# Designing a minibinder for a DinB family protein

The target is a DinB family protein from an unclassified Lacihabitans.

Target sequence: MNKNDTLIGIEKSFTVLIDGIHRLTEEQFAYISNPEKWSLAQMYEHICESSKKFFLANIKRCLDQRSGQIGGEKTLAGEWVMNNNGFPNKKVKMPEEFGVVIYKGKPKNEYLLEIEEILAAAKDLVELIHQDAGDYKSKHPVFGFLNAQEWFRNLEMHTRHHLIQMAELEALAAHV

Starting binder: MTFEEIAIAAGDEFFNELLSYANEEEKKVIRKYQRIFYHTLELGLFRPEFRAVLKRLKKRHPKAEIFKHLEGL

Predicted complex (target, then binder):
Amino acid sequence: MNKNDTLIGIEKSFTVLIDGIHRLTEEQFAYISNPEKWSLAQMYEHICESSKKFFLANIKRCLDQRSGQIGGEKTLAGEWVMNNNGFPNKKVKMPEEFGVVIYKGKPKNEYLLEIEEILAAAKDLVELIHQDAGDYKSKHPVFGFLNAQEWFRNLEMHTRHHLIQMAELEALAAHV
Amino acid sequence: MTFEEIAIAAGDEFFNELLSYANEEEKKVIRKYQRIFYHTLELGLFRPEFRAVLKRLKKRHPKAEIFKHLEGL
């Protein structure tokens, strides 16, 4: 997979999220159908926070060669997601006591600005990621040591995986 | 071996190492997020409750390898 395919995938998935913001009312966006499910607002908060503070931050750590190391191995899970180019298509369910309290969603139009920032950052980094030697790595707690390109692929995989969840949550909110 | 099994095995190393640094109140929070991880495969690193614990652990153990890799929390 080349660097352009990953950026295209990121842009495609975040475009779906932007289209959702334009389509959904605030009431649908905030709707919680049951304690085991996020609202769309909570899903957007998770995607935007993880993209900014986890994925993009670790890409930058690798490119800046700080707070990581040269070398290190992926876990079996890390090898799996890179070899399969994605996560398995399995639905998971938030334990009831955590679903509503853990993320506070914001009004939908605030995520539009955050998504635009994420897309701008991804676009600015893609050429640096392409030129990176790939030997400096930052540790993912589940996937092990990943270089800048692998973190970039992981951002794309994570966002694309949540589009399955988005479709479910939108369907649950359709009557609102 | 499913993806879920290998992901849980790797994540358990992470959570169990955090527990080794934690006091009893901090362990309650870490075990809560470990349980969330078993159900969701999400770590929850940026959720305020867990982030607060991670920051306290990092401050008390700044040279521990696990907290080197969590810079920016």

Every structure and binding outcome here comes from computer prediction rather than measurement.

## Helix 1 and the central loop

Q: Evaluate the binder mutations F3->Y, R47->D and K68->I together: better binder, worse binder, or equivalent?

A: A better binder, as predicted. On helix 1, Y3 keeps phenylalanine's place against target A77, W80, V81, P88 and F143. In the central loop, D47 touches target I102 and Y103 as arginine did, and adds a hydrogen bond to Y103. Position 68 only grazes target S67 either way. The new bond may help, but no mutation is tested alone. All three enter the running best.

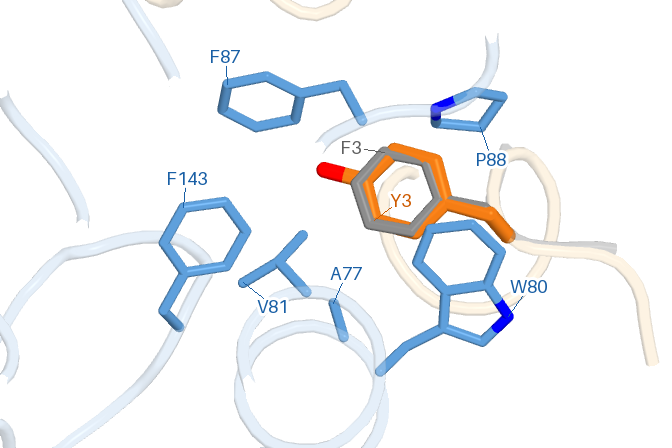
F3->Y beside target A77, W80, V81 and F143, with the old side chain gray, the new one orange and target residues blue. Dashes in these pictures mark polar contacts in a single prediction; the text follows the consensus of the predictions, so the two can differ.

Q: With Y3->D, D47->I and E71->W, is binding tightened or loosened?

A: Greatly loosened, by the look of the prediction. The variant finds no reliable placement, so its contacts are unknown. Aspartate plausibly suits the nonpolar patch around target W80 poorly, though isoleucine also cannot make D47's hydrogen bond, and tryptophan adds bulk near target R61.

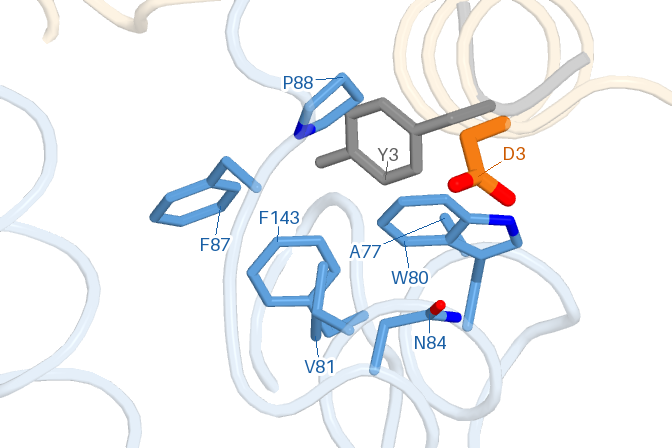
Y3->D laid onto the earlier design's pose, near target W80, V81 and F143.

Q: Should I expect Y3->F, H39->L and D47->A to leave binding intact, or change it?

A: Expect it to stay about intact. F3 covers the same patch and also touches target F87, while L39 on helix 2 meets target P95 as histidine did. A47 keeps target I102 but loses Y103. Unless effects cancel, neither the tyrosine hydroxyl nor the aspartate's hydrogen bond is essential. The running best is unchanged.

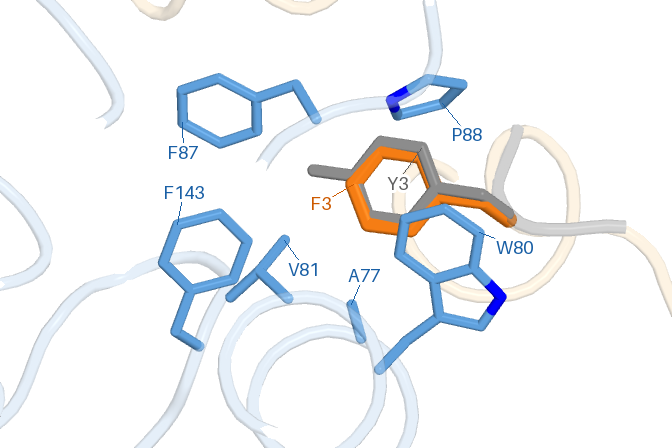
Y3->F with target W80, F87, P88 and F143.

Q: Do Y3->F, I6->M and H69->L bring a gain in affinity?

A: No, predicted affinity is about unchanged. Each replacement keeps its partners: F3 the aromatic patch, M6 target L76, A77 and W80, and L69 on helix 4 target K139. Binder F46 also picks up target S50. These nonpolar substitutions seem tolerated, but none is carried forward.

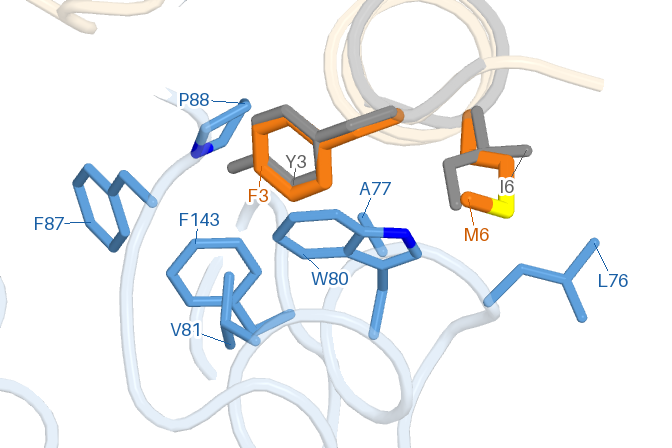
Y3->F and I6->M with target L76, A77, W80 and F143.

## Helix 1 and the C-terminal end

Q: Evaluate I6->F, D47->P and H69->Y: better binder, worse binder, or equivalent?

A: A far worse binder in the model. F6 loses target W80, and P47 loses target Y103. Y69 extends beyond target K139 to G68 and F145 and hydrogen-bonds to Q69, but the binder shifts, pulling its T40 off target V92 and M94 and its L45 off target F54. A rigid ring at position 6 or a proline constraining the loop could be responsible.

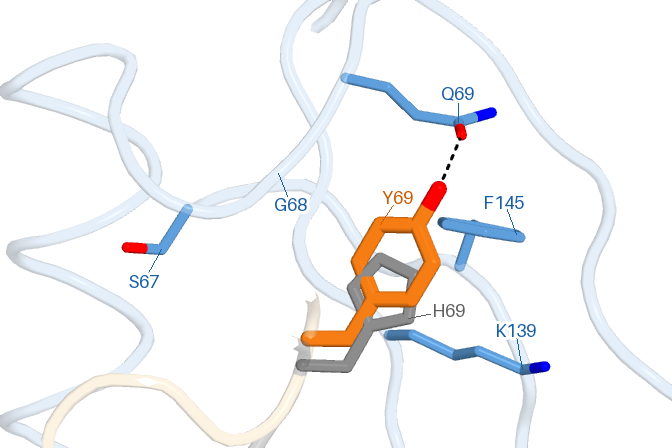
H69->Y with target G68, Q69, K139 and F145.

Q: With F14->I and D47->Y, is binding tightened or loosened?

A: Much loosened, the prediction suggests. I14 on helix 1 still meets target P141, and Y47 stays against target I102 and Y103, without the hydrogen bond. Elsewhere, binder I6, A10 and F37 lose target W80, T75 and V142, respectively. Since alanine at 47 also lacked that bond and seemed tolerated, added bulk there or the loss of F14's ring is a likelier cause.

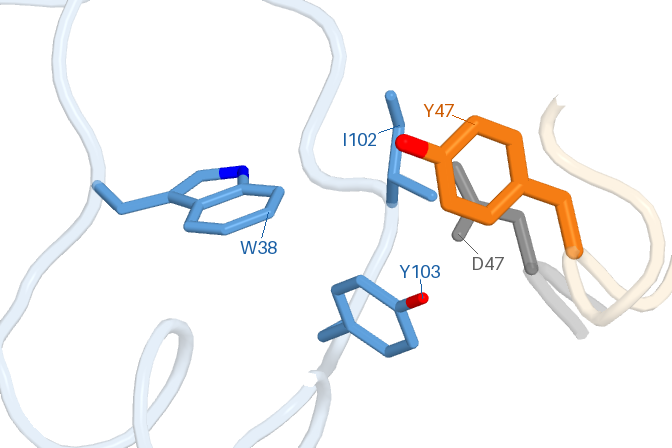
D47->Y with target W38, I102 and Y103.

Q: Should I expect F14->M and L73->Y to leave binding intact, or change it?

A: Expect a change for the worse. M14 keeps the contact with target P141. The terminal residue, previously without a steady partner, now reaches target F54, while binder L45 loses it. Tyrosine may be displacing a useful contact. Alternatively, position 14 may need its ring, since both variants lacking it fare worse.

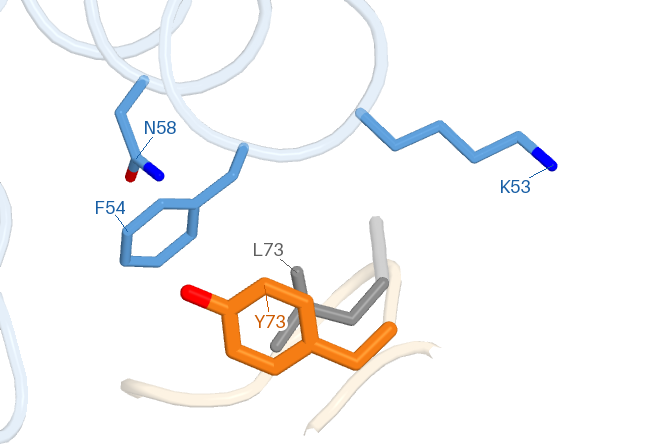
L73->Y with target K53, F54 and N58.

Q: Are Y3->Q and R35->K, taken together, a gain-of-affinity change?

A: No, they sharply reduce predicted affinity. Q3 retains only target W80 from tyrosine's patch, and binder I6 loses W80. On helix 2, K35 preserves the salt bridge to target E97 and adds target P95 and F98, while binder E71 gains a hydrogen bond to target S67. The likelier culprit is polar glutamine, which leaves much of a nonpolar surface uncovered.

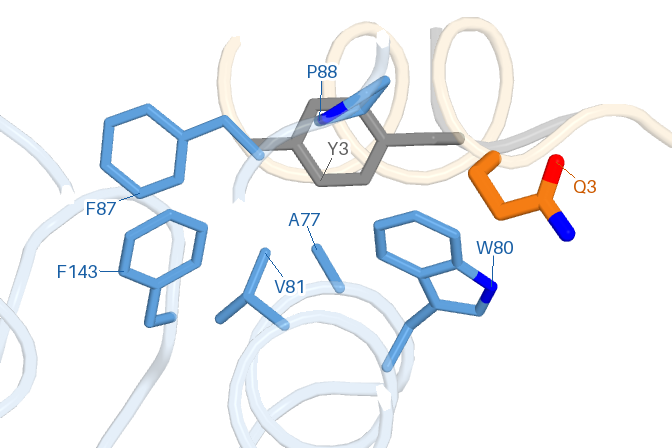
Y3->Q with target A77, W80, V81 and F143.

Q: Evaluate E4->D and G72->W: better binder, worse binder, or equivalent?

A: Roughly equivalent, as modelled. The shorter D4 gives up the salt bridge to target K90 and only brushes target V92. W72 rests on target F54, where glycine merely grazed target K53. Binder F46 gains target S50, and binder D47 loses its packing against target Y103. These changes may offset each other or simply matter little. The running best stays.

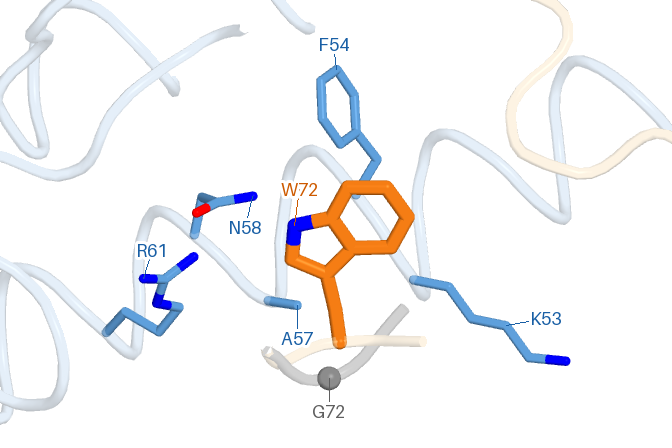
G72->W with target K53, F54 and R61.

## The central loop and its surroundings

Q: With L43->N, R51->Q and E71->Y, is binding tightened or loosened?

A: Severely loosened, going by the prediction. No dependable binding arrangement emerges. Binder L43 had lain against target P141 and V142, nonpolar partners ill suited to asparagine. Tyrosine also removes E71's negative charge near target R61. Either could outweigh any benefit of taking binder R51's positive charge away from target K53.

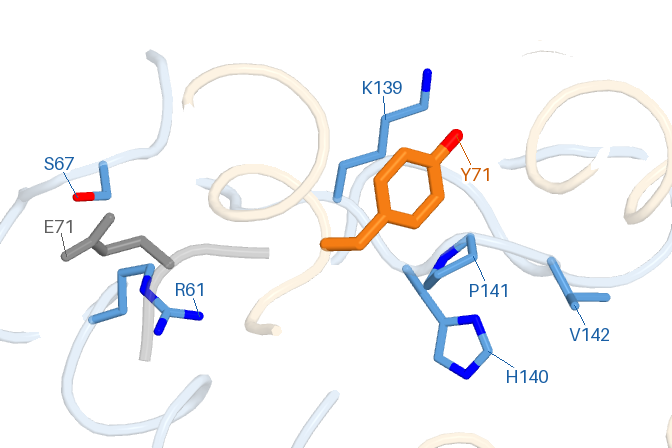
E71->Y laid onto the earlier design's pose, near target R61, S67 and K139.

Q: Should I expect M1->L, A10->Q and E42->R to leave binding intact, or change it?

A: Expect a large change for the worse. The model cannot place this variant with confidence. Binder M1 had no steady partner, making the other mutations stronger suspects. Glutamine may crowd the space A10 occupied against target T75 and V142. Arginine replaces the carboxylate that hydrogen-bonded to target H46 and H162 with a longer, oppositely charged group.

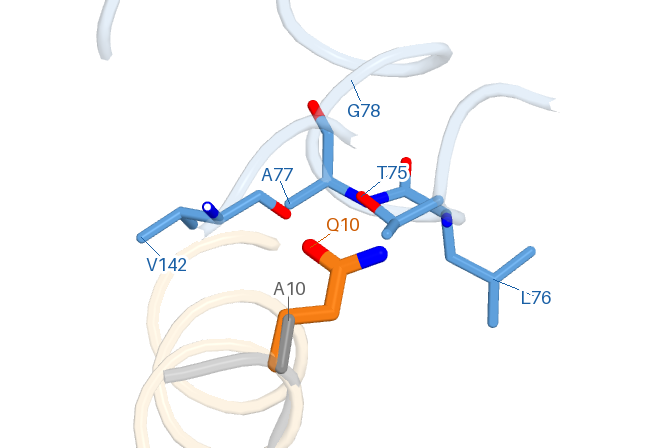
A10->Q laid onto the earlier design's pose, near target T75, A77 and V142.

Q: Do I6->L and G44->Q bring a gain in affinity?

A: Yes, predicted affinity improves. L6 keeps isoleucine's partners, target L76, A77 and W80. Where glycine had no steady contact, Q44 lies against target W38 and hydrogen-bonds to target H46 and Y103. Binder Y33 and I36 gain target I102, and binder D47 now bonds to the backbone of Y103. Glutamine's amide bridging separate parts of the target is an appealing explanation, though leucine may contribute. Both mutations join the running best.

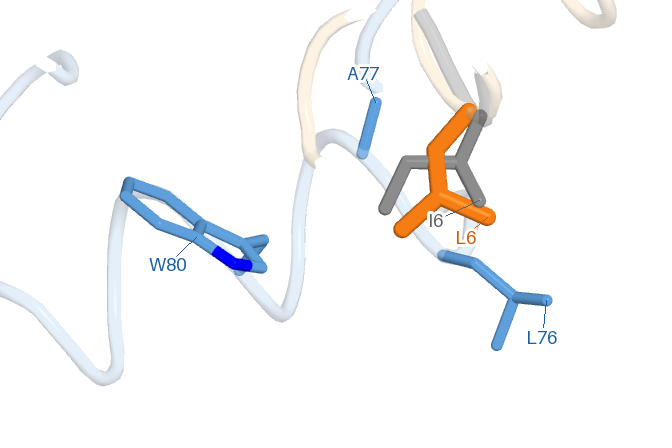
I6->L with target L76, A77 and W80.

## Helix 2 and the flanking helices

Q: Evaluate T40->G, E42->A and E71->Q: better binder, worse binder, or equivalent?

A: A much worse binder, by prediction. The binder shifts: G40 leaves target V92, and its backbone takes over E42's hydrogen bonds to target H46, H158 and H162, while A42 meets target F54, F55 and H158. Q71 trades salt bridges with target R61 and R66 for hydrogen bonds to target N58 and S138. Despite new contacts elsewhere, binder Y3, K32 and R35 lose target A77, F98 and E97, respectively. The two glutamates may help hold the binder in register.

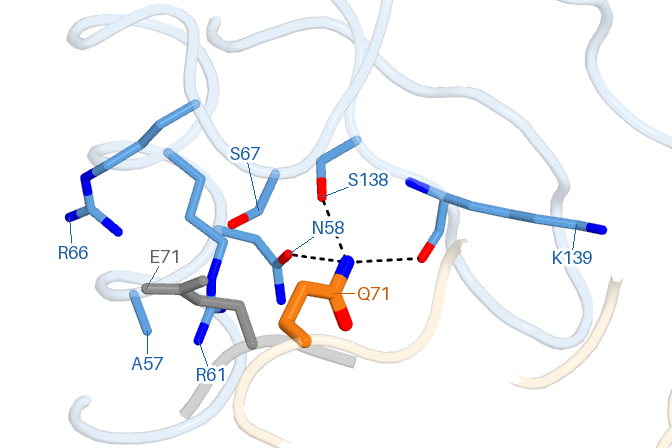
E71->Q with target N58, R61, R66 and S138.

Q: With Y3->M and T40->I, is binding tightened or loosened?

A: Strongly loosened, it appears from the model. M3 keeps target W80, V81, P88 and F143 but loses A77 and F87. I40 touches target M94 instead of V92, and binder I36 and Q44 lose target P95 and W38, respectively. Being nonpolar may not suffice at position 3, where a flat ring covers more, though the larger residue at 40 could also disturb the fit.

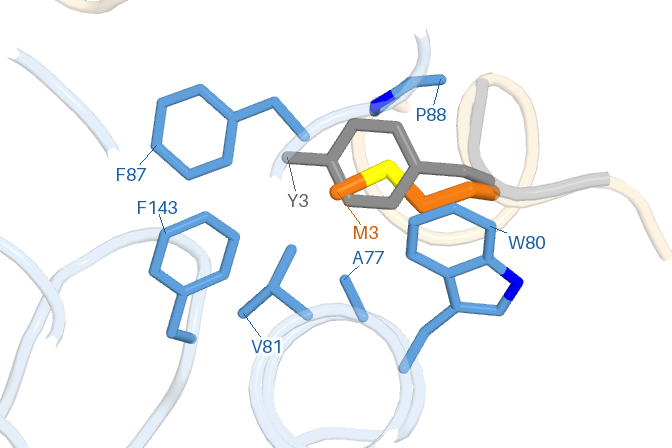
Y3->M with target A77, W80, F87 and F143.

Q: Should I expect A10->G, L45->V and R51->Y to leave binding intact, or change it?

A: Expect it to change, much for the worse. G10 loses alanine's fit against target T75 and V142, only skimming P141 and V142, and glycine tends to destabilize helices. The shorter V45 no longer holds target F54. Y51 on helix 3 removes the like-charge pairing with target K53 but has no steady partner. Lost packing probably outweighs any relief from repulsion.

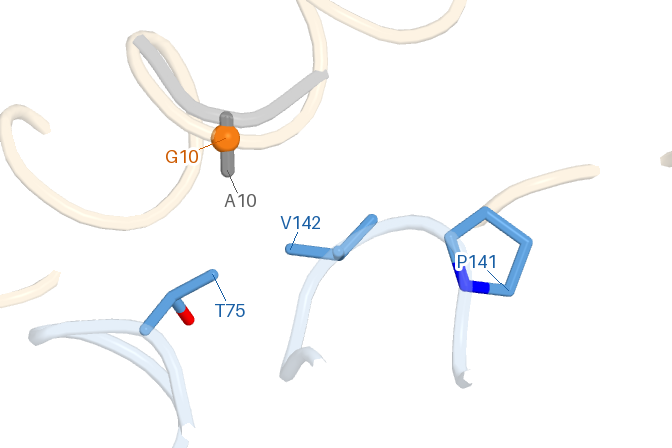
A10->G with target T75, P141 and V142.

## The whole interface

The best design overall carries F3->Y, I6->L, G44->Q, R47->D and K68->I. It is predicted to bind far better than the starting binder, with a confidently modelled interface.

Final binder: MTYEELAIAAGDEFFNELLSYANEEEKKVIRKYQRIFYHTLELQLFDPEFRAVLKRLKKRHPKAEIFIHLEGL

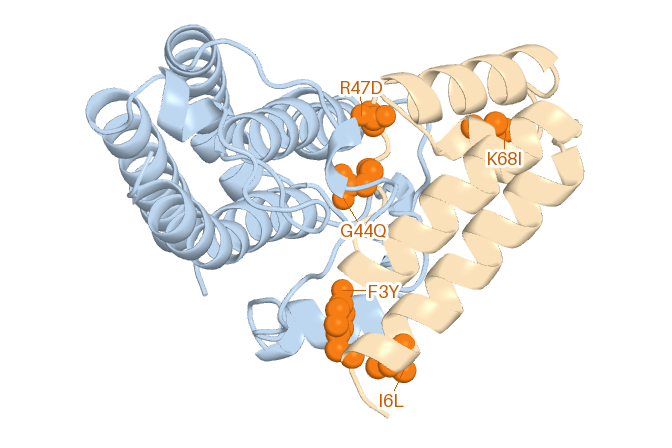
The final complex, with the target pale blue, the binder pale orange and side chains that differ from the start as orange spheres.

Because mutations came in groups, individual preferences remain inferences. On helix 1, the predictions favor tyrosine or phenylalanine at position 3 against target W80 and F143, and leucine or a similar nonpolar chain at 6. They also favor keeping small A10 against target T75 and V142, and F14 against target P141. On helix 2, the best design keeps I36 against target M94 and F98, a positive charge at 35 for target E97, and compact T40 by target V92.

In the central loop, the predictions favor E42 facing target H46, H158 and H162, and Q44 linking target W38, H46 and Y103. Leucines at 43 and 45 suit target V142 and F54, and a short residue at 47, aspartate or alanine, fits beside target I102. Near the C terminus, they favor acidic E71 by target R61 and R66.

They argue against giving up the ring at 3 or 14, changing the size of residue 10 or 40, putting proline or bulk at 47, replacing the loop leucines with shorter or polar residues, and removing the negative charge at 42 or 71.